# An antibody Fv against an archaeal nucleotidyltransferase

The starting design is an antibody Fv whose heavy chain (HC) rests on an acidic loop of the target, while its light chain (LC) covers a strand and a neighboring helix. The target is a nucleotidyltransferase, or possibly one domain of it, from Thermoplasmata archaeon HGW-Thermoplasmata-1. Every structure and effect on binding here is a computed estimate rather than a measurement.

Target: MDTHALIKIKEFKKELEDANVDPDRVVFFGSRTTDNYRDDSDIDLLVVSKKFRGVNVLKRGVMLYKHWNLDYPVDFICLTPEEFNERKNRFSIVSEALVAGVVV

Starting design: VH: EVQLQESGPSLVKPSQTLSLTCSVTGVSIANARLNWIRKFPGNKFEYMGYIEDEDNTDYNPSLKSRISFTRDTSKNQFYLKLNSVTTEDTATYYCAIIKRFIWGAGTTVTVSS VL: DVVMTQSPVSLPVSLGDQASISCRSSQSLLNIKGILYLHWFLQKPGQSPKLLIYKALVRTSGVPDRFSGSGSGTDFTFKISRVEAEDLGVYFCFQDLNDFITFGGGTKLEIK

A model of the two together, with the target as the first chain:
Amino acid sequence: MDTHALIKIKEFKKELEDANVDPDRVVFFGSRTTDNYRDDSDIDLLVVSKKFRGVNVLKRGVMLYKHWNLDYPVDFICLTPEEFNERKNRFSIVSEALVAGVVV
Amino acid sequence: EVQLQESGPSLVKPSQTLSLTCSVTGVSIANARLNWIRKFPGNKFEYMGYIEDEDNTDYNPSLKSRISFTRDTSKNQFYLKLNSVTTEDTATYYCAIIKRFIWGAGTTVTVSS
Amino acid sequence: DVVMTQSPVSLPVSLGDQASISCRSSQSLLNIKGILYLHWFLQKPGQSPKLLIYKALVRTSGVPDRFSGSGSGTDFTFKISRVEAEDLGVYFCFQDLNDFITFGGGTKLEIK
């Protein structure tokens, strides 16, 4: 587990709250939540917010990158609460993130 | 601040081995994926491959028979060797940590008699 | 291998014009996470590459808002809304969807 990244992700979540992104849930997943990762590995985050309603799926992450202050590459999966609830109950990257990831 | 710097000869004769060093400051190379990229005359980039932890390597198939990467974590350096060079290997060579988009300034190598 | 086809090779413009550069990939650069692994950089003579747009859509910090990226799947566009003299140089797309990185052939932006 990359504990330095986890601390910074908690700070990022607070920044999203302050910017009115209203993150209902942030899930840290992927290789950095294991013991086997590179210093240049991506940080993988699942972000759930009602503020993504009506926003094109590809543009949702654009809203978040300006708040990302780390020199780490990051990938955002951005879902509405409805999309999250649908996907968590079937084989998906969401259900895998919930099983192997860390709720922030 | 993370910095990469290439060094090595500027002129190599055909059939010889090209050897380049990348010196890294500001981060340890021990757990990074370290890349070599070259740019030919005419602005064509070619990815050459990487070396990473446990000396795992992956090479561009077009170069695989002639190329090898090594590293020395105690010196925080990694290395390229390209055997049997020809004039077509004339290029500017870069080392990089691609996922963070950190590149060296490049070193120009001319292969000529 | 993912083949990247970039056009035009040369783009002569007048200052203040819009510039538009196309990049096409031989396979989709959209991964299972819904993320586009297509990026744009500028290289000026004697300088290291400078990342301008990453993940097709996102401006790098400090890059002026006259620069933008768009596209999806295999077709991507980079635009400069009003070209300034400092924008001259060679623009490249590249992909890093997997471990084998490939580059577009470059577009030289120059004053006509």
């Amino acid at each position: 587990m990359d504990t330095h990244a986890l601390i910074k992700i908690k700070e990022f979540k607070k920044e999203l709250e302050d910017a009115n992104v209203d993150p209902d849930r942030v899930v840290f997943f992927g290789s950095r939540t294991t013991d086997n990762y590179r210093d240049d590995s991506d940080i993988d985050l699942l972000v759930v917010s009602k503020k993504f309603r009506g926003v094109n799926v590809l543009k949702r992450g654009v809203m978040l990158y300006k708040h990302w202050n780390l020199d780490y590459p990051v990938d955002f999966i951005c879902l509405t609460p409805e999309e999250f609830n649908e996907r968590k109950n079937r084989f998906s990257i969401v259900s895998e993130a919930l099983v192997a990831g860390v709720v922030v | 601040e993370v910095q990469l710097q290439e060094s090595g000869p500027s002129l190599v004769k055909p059939s010889q081995t090209l050897s380049l060093t990348c010196s890294v400051t500001g981060v340890s190379i021990a757990n990074a994926r370290l890349n070599w990229i070259r740019k030919f005359p005419g602005n064509k980039f070619e990815y050459m491959g990487y070396i990473e932890d446990e000396d795992n390597t992956d090479y561009n198939p077009s170069l695989k028979s002639r190329i090898s990467f090594t590293r020395d974590t105690s010196k925080n350096q990694f290395y390229l060797k390209l055997n049997s060079v020809t004039t077509e290997d004339t290029a500017t060579y870069y080392c990089a940590i691609i996922k963070r988009f950190i590149w060296g300034a490049g070193t120009t190598v001319t292969v000529s008699s | 291998d993912v083949v990247m086809t970039q056009s035009p090779v040369s783009l002569p413009v007048s200052l203040g014009d819009q510039a538009s550069i196309s990049c096409r990939s031989s396979q989709s650069l959209l991964n299972i996470k819904g993320i586009l692994y297509l990026h744009w950089f500028l290289q000026k003579p004697g300088q290291s590459p400078k990342l301008l747009i990453y993940k097709a859509l996102v401006r790098t910090s400090g890059v002026p808002d006259r620069f933008s990226g768009s596209g999806s799947g295999t077709d991507f566009t980079f635009k400069i809304s009003r070209v300034e003299a400092e924008d001259l140089g060679v623009y490249f797309c590249f992909q890093d969807l997997n471990d084998f990185i490939t580059f577009g052939g470059g577009t030289k932006l120059e004053i006509k």

Numbering is sequential along each chain. Binder residues are marked HC or LC, and unmarked residues are the target's. The HC meets the loop at Arg38, Asp39 and Asp40. The LC reaches the strand residues Asp44, Val74, Asp75 and Ile77, and the helix residues Leu58, Val62 and Tyr65. Each mutant is built from and compared with the working design, the best so far.

## The strand and the acidic loop

What does HC Glu52→Asp + LC Lys55→Trp do? HC Glu52 grazes Arg38, while LC Lys55, in CDR-L2, forms a salt bridge with Asp75 and hydrogen bonds to Tyr65 and the Val74 backbone. The mutant is a far poorer predicted binder and has no reliable pose. Replacing a well-connected amine with a bulky, uncharged ring is the likelier cause, although the pair is not separated.

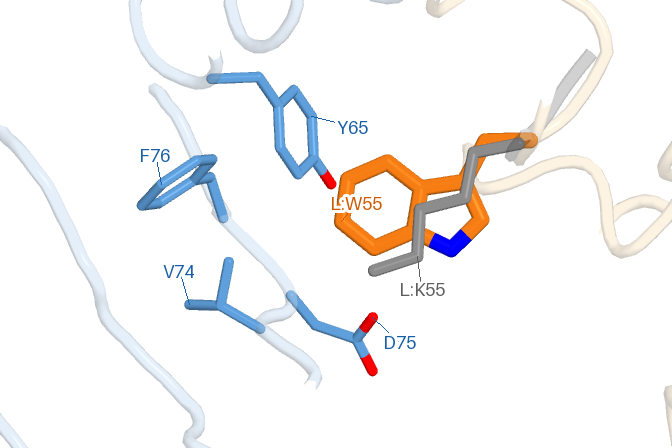
LC Lys55→Trp is overlaid on the starting pose near Tyr65, Val74 and Asp75, with the old side chain gray, the new one orange and target residues blue. Each close-up shows one of several predicted models, with close polar atoms joined by dashes; a bond that most other predictions lack is treated as absent in the text.

How does HC Arg100→Leu fare? This CDR-H3 arginine lies against Asp40. The modelled interface deteriorates sharply, leaving no dependable pose. Leucine offers neither charge nor side-chain hydrogen bonds, which an aspartate-rich loop probably requires here.

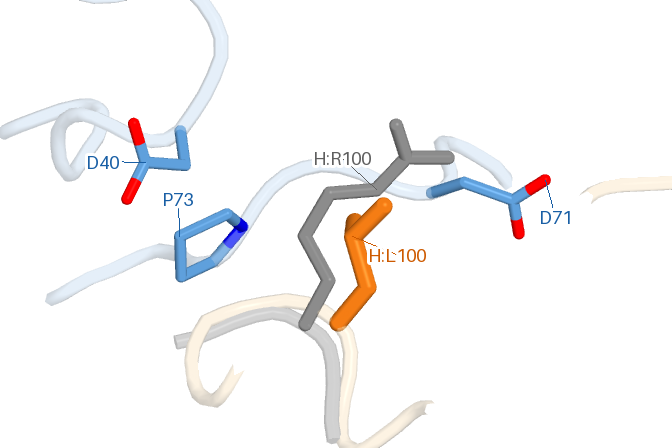
HC Arg100→Leu is overlaid on the starting pose near Asp40, Asp71 and Pro73.

## CDR-H1 and its neighbors

What follows from HC Ile29→Val + HC Asn31→Ser? HC Ile29 has no lasting target contact, and HC Asn31 shares a backbone-to-backbone hydrogen bond with Asp39. The pair is predicted to be beneficial and enters the working design. The valine stays off the target and the serine keeps the bond, while Asp39 gains packing from HC Val27 and a salt bridge from HC Arg100. The smaller side chains may let CDR-H1 settle differently, but neither can be credited alone.

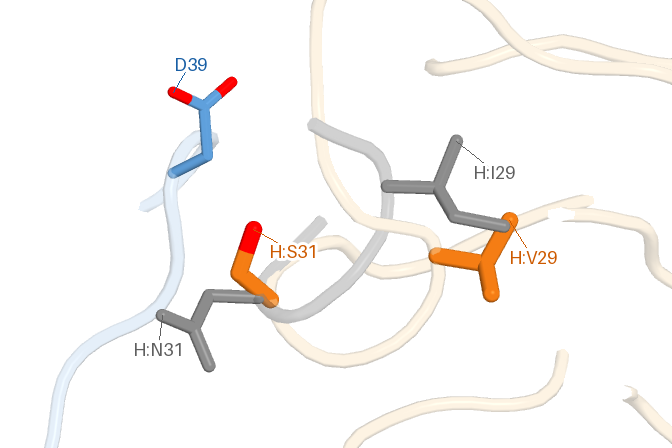
HC Ile29→Val + HC Asn31→Ser is shown with Asp39.

What is the effect of HC Ser31→Leu, at the residue holding that backbone bond to Asp39? This mutant is predicted to bind worse. The bond survives, so the contacts do not explain the decline; a hydrophobic side chain may simply suit this polar spot poorly.

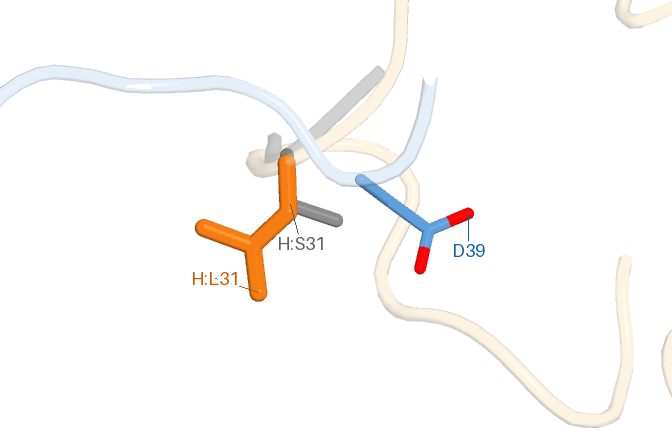
HC Ser31→Leu is shown with Asp39.

Where does HC Ala32→Ile + HC Glu52→Asp lead? HC Ala32 skims Arg38, Asp39 and Asp40, and HC Glu52 now has a salt bridge with Arg38. The pair is predicted to be neutral and is not kept. The isoleucine also only skims the loop, the shorter acid loses Arg38, and HC Asp53 comes to lie against that arginine instead. The bridge thus seems dispensable, which further implicates LC Lys55→Trp in the earlier loss of pose.

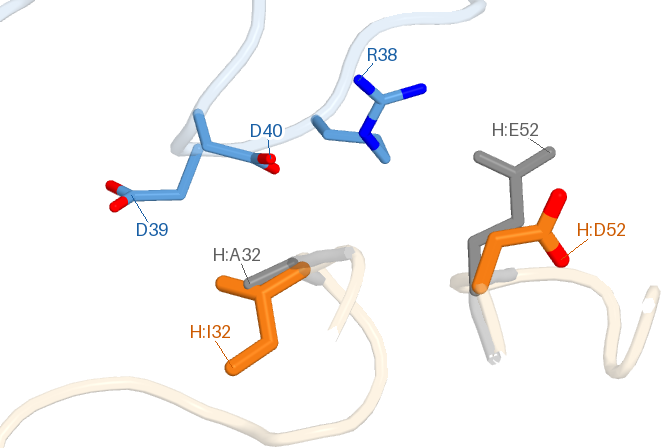
HC Ala32→Ile + HC Glu52→Asp is shown with Arg38, Asp39 and Asp40.

What happens with HC Ser31→Asp + HC Arg100→Thr? HC Ser31 bonds to the Asp39 backbone. HC Arg100 pairs with the Asp39 carboxylate, touches Asp40 and Tyr72, and hydrogen bonds to the Asp71 backbone. The combination is computed to be highly unfavorable, with no trustworthy pose. Losing the arginine could suffice, as it did with leucine, and a new acid near Asp39 may add repulsion.

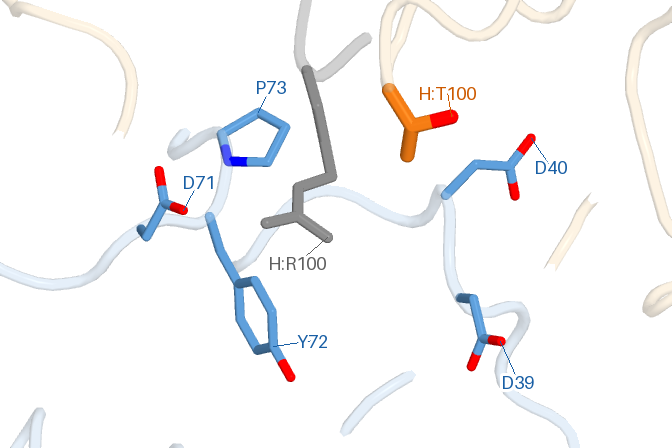
HC Arg100→Thr is shown with Asp39, Asp40, Asp71 and Tyr72.

## Around Asp40

How does the interface respond to HC Ile97→Val + LC Ile32→His? HC Ile97, in CDR-H3, rests on Asp40, whereas LC Ile32, in CDR-L1, has no regular partner. The mutant is a poorer predicted binder. The valine still touches Asp40 and the histidine brushes Ile93, but LC Lys33 no longer lies against Asp75. Either mutation could have loosened the fit.

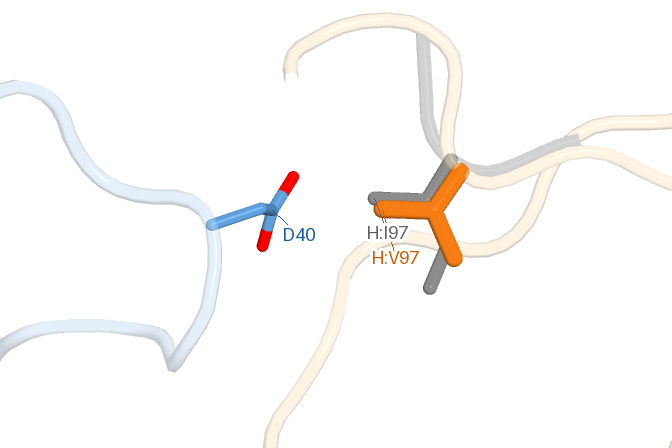
HC Ile97→Val is shown with Asp40.

What does HC Arg33→Ile bring? This CDR-H1 arginine lies against Arg38, despite their like charges, and makes a backbone hydrogen bond to Asp40. Predicted binding is far worse, and the model finds no convincing pose. Arginines can stack their flat ends together, and this one may also complement the surrounding acids; isoleucine can do neither.

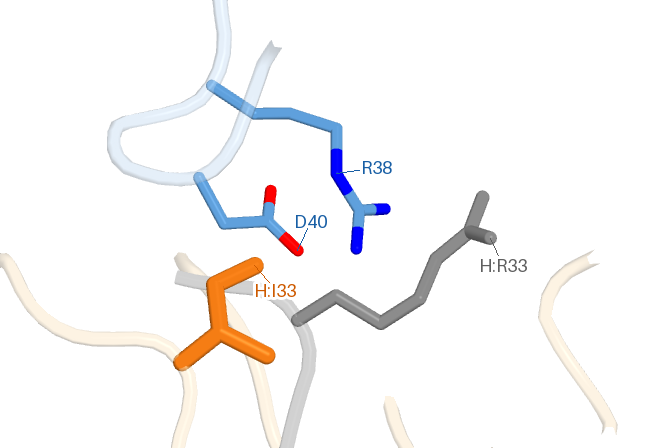
HC Arg33→Ile is shown with Arg38 and Asp40.

What comes of HC Ile97→Leu, which swaps the residue resting on Asp40 for its isomer? The modelled interface deteriorates greatly. Leucine loses steady contact with the target, the hydrogen bonds from HC Arg33 to Asp40 and HC Arg100 to Asp71 disappear, and LC Lys33 stops packing against Asp75. Shape seems decisive: isoleucine and valine both branch next to the backbone and keep Asp40, while leucine branches farther out.

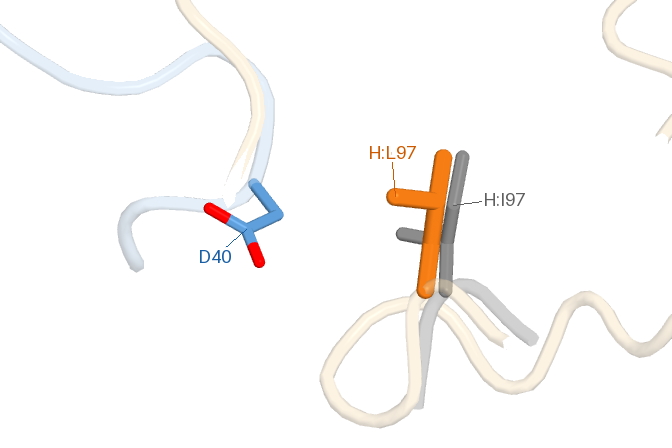
HC Ile97→Leu is shown with Asp40.

## Charged and aromatic contacts

How does LC Tyr37→Arg compare? The CDR-L1 tyrosine donates a hydrogen bond to Asp75. The mutant is a better predicted binder and becomes the working design. Arginine forms a salt bridge with Asp75, and HC Lys99 gains another with Asp42. The clustered aspartates probably favor a cation over a neutral hydroxyl.

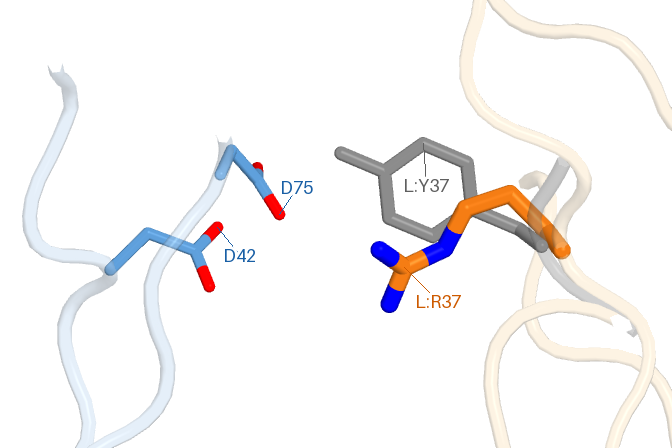
LC Tyr37→Arg is shown with Asp42 and Asp75.

What results from HC Asp53→Asn + LC Tyr54→Phe? HC Asp53, in CDR-H2, has no steady partner in the working design, and the framework residue LC Tyr54 lies against Tyr65. The modelled interface improves, and both mutations are carried forward. The asparagine lightly touches Asn36 and Arg38, and phenylalanine preserves the ring contact. Shedding a negative charge near an acidic loop may help, as may dropping the hydroxyl, but the contacts do not decide between them.

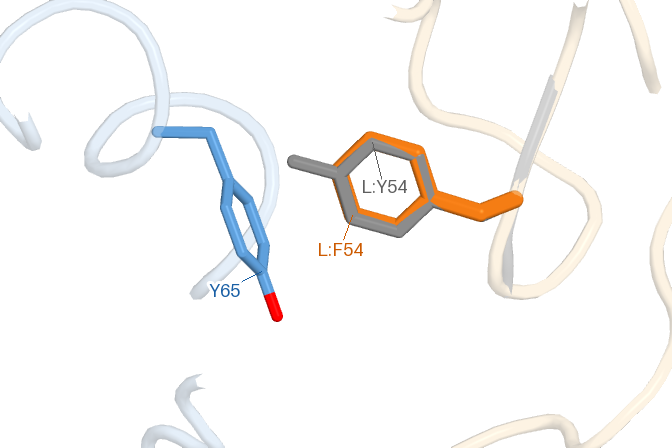
LC Tyr54→Phe is shown with Tyr65.

What about HC Arg33→Glu + LC Leu30→Asn? HC Arg33 still meets Arg38 and Asp40, and LC Leu30, in CDR-L1, grazes Leu58. The pair is predicted to be strongly deleterious. The glutamate keeps the backbone bond but not the packing on Arg38, and the asparagine still grazes Leu58. HC Glu52 now lies against Arg38, HC Lys99 sits near that like charge, and both HC Lys99 and LC Lys33 lose their bridges to Asp42. Although the mutations are not separated, the loop's overall acidity plausibly matters more than its one arginine.

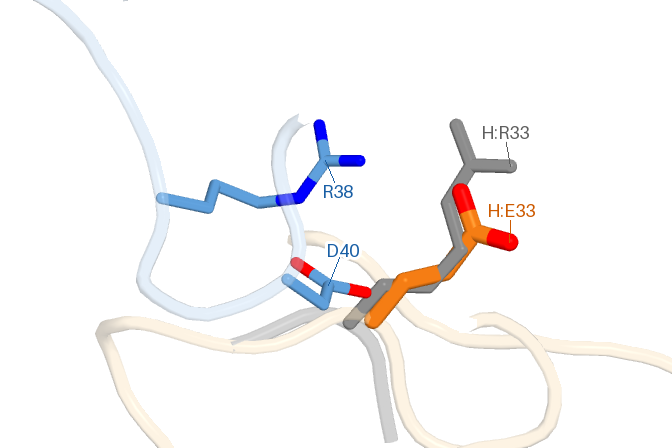
HC Arg33→Glu is shown with Arg38 and Asp40.

## The rim of the interface

What does LC Thr60→His do, at a CDR-L2 position with no persistent target contact? Predicted binding is essentially unchanged, and the working design stays. Histidine finds no partner either, so this position probably lies outside the interface.

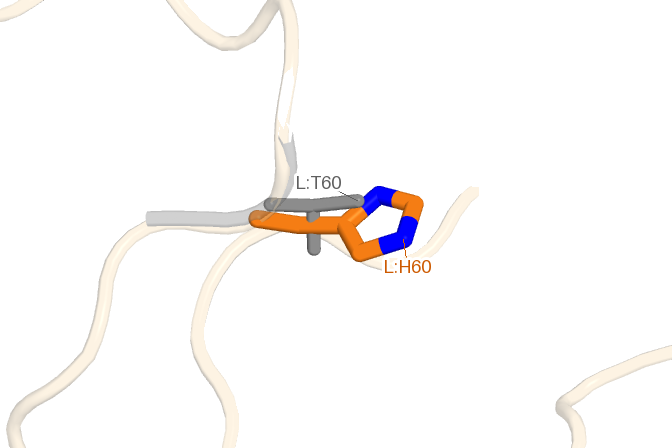
LC Thr60→His is shown, with no target residue near enough to draw.

How does HC Arg33→Asn + LC Ile35→Tyr turn out? HC Arg33 contacts Arg38 and Asp40, and LC Ile35, in CDR-L1, rests on Asp75. The mutant is predicted to bind worse. The asparagine keeps both loop contacts and adds a hydrogen bond to Arg38, and HC Glu52 also packs there. The tyrosine touches Tyr65, Asp75 and Phe76 and bonds to the Phe76 backbone. However, HC Lys99 and LC Lys33 lose their bridges to Asp42, and LC Arg37 loses its bridge to Asp75. These losses seem to outweigh the gains, and either the missing charge or the larger ring could cause them.

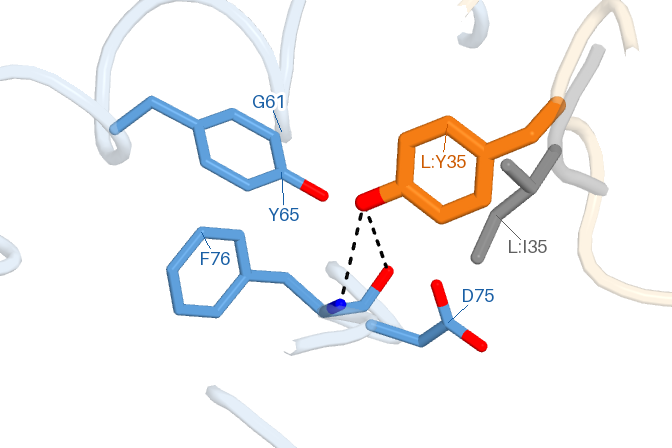
LC Ile35→Tyr is shown with Tyr65, Asp75 and Phe76.

What happens when HC Ser31→Asn restores the original residue at the backbone bond to Asp39? The reversal is computed to be neutral, so serine stays. The bond persists, and either small polar residue appears adequate. This hints that HC Ile29→Val drove the earlier gain, though the design has changed since.

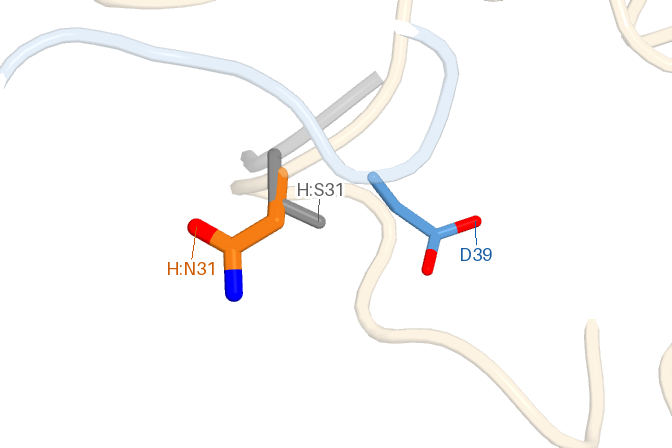
HC Ser31→Asn is shown with Asp39.

What is the effect of LC Gly34→Ile, where the CDR-L1 glycine just brushes Leu58? The mutant is predicted to bind about as well and is not adopted. Isoleucine lies against the target's Val57, and LC Leu57 regains contact with Leu58. There appears to be room here, but filling it brings no clear benefit.

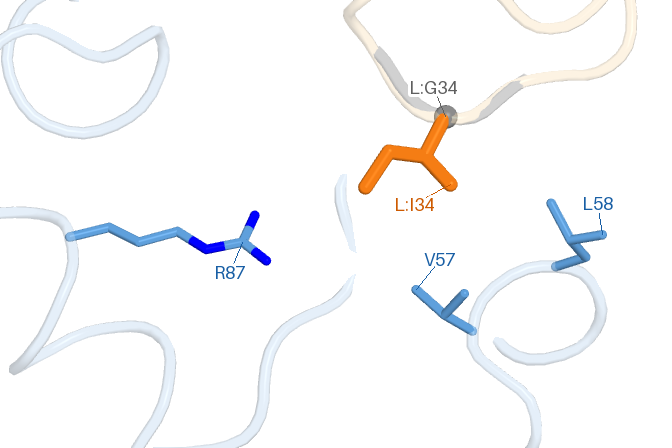
LC Gly34→Ile is shown with the target's Val57, Leu58 and Arg87.

## What the target wants

The best design carries HC Ile29→Val + HC Asn31→Ser + HC Asp53→Asn + LC Tyr37→Arg + LC Tyr54→Phe. It is a far better predicted binder than the starting design, and its interface is modelled with confidence.

Final design: VH: EVQLQESGPSLVKPSQTLSLTCSVTGVSVASARLNWIRKFPGNKFEYMGYIENEDNTDYNPSLKSRISFTRDTSKNQFYLKLNSVTTEDTATYYCAIIKRFIWGAGTTVTVSS VL: DVVMTQSPVSLPVSLGDQASISCRSSQSLLNIKGILRLHWFLQKPGQSPKLLIFKALVRTSGVPDRFSGSGSGTDFTFKISRVEAEDLGVYFCFQDLNDFITFGGGTKLEIK

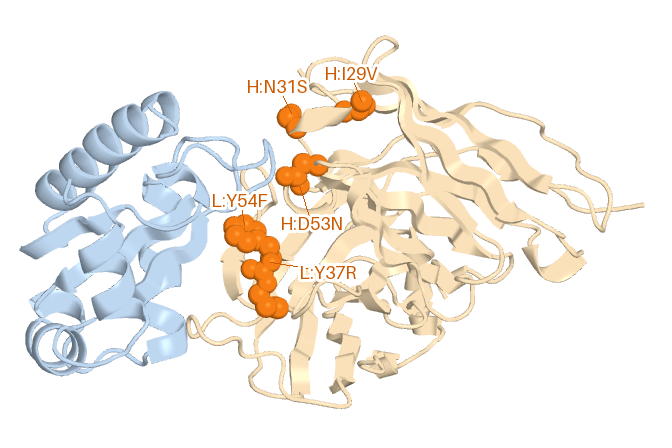
The final complex has the target in pale blue, the binder in pale orange and the side chains that differ from the start as orange spheres.

Above all, the predictions favor long, positively charged side chains facing the target's aspartates. HC Arg33, HC Lys99 and HC Arg100 hold the loop from Arg38 to Asp42. LC Lys33, LC Arg37 and LC Lys55 converge on Asp75, with LC Lys33 also reaching Asp42 and Asp44.

They also favor isoleucine at HC 97 against Asp40, and a small polar residue at HC 31, whose backbone bonds to Asp39. On the helix, the best model keeps hydrophobic residues, LC Leu36, LC Phe54, LC Leu57 and LC Val58, against Leu58, Val62 and Tyr65. HC 32, HC 52, LC 34 and LC 60 tolerate some change without predicted gain.

The predictions argue against neutral or acidic replacements for HC Arg33 and HC Arg100, a bulky ring in place of LC Lys55, leucine at HC 31 or HC 97, and extra contacts that come at the cost of the salt bridges to Asp42 and Asp75.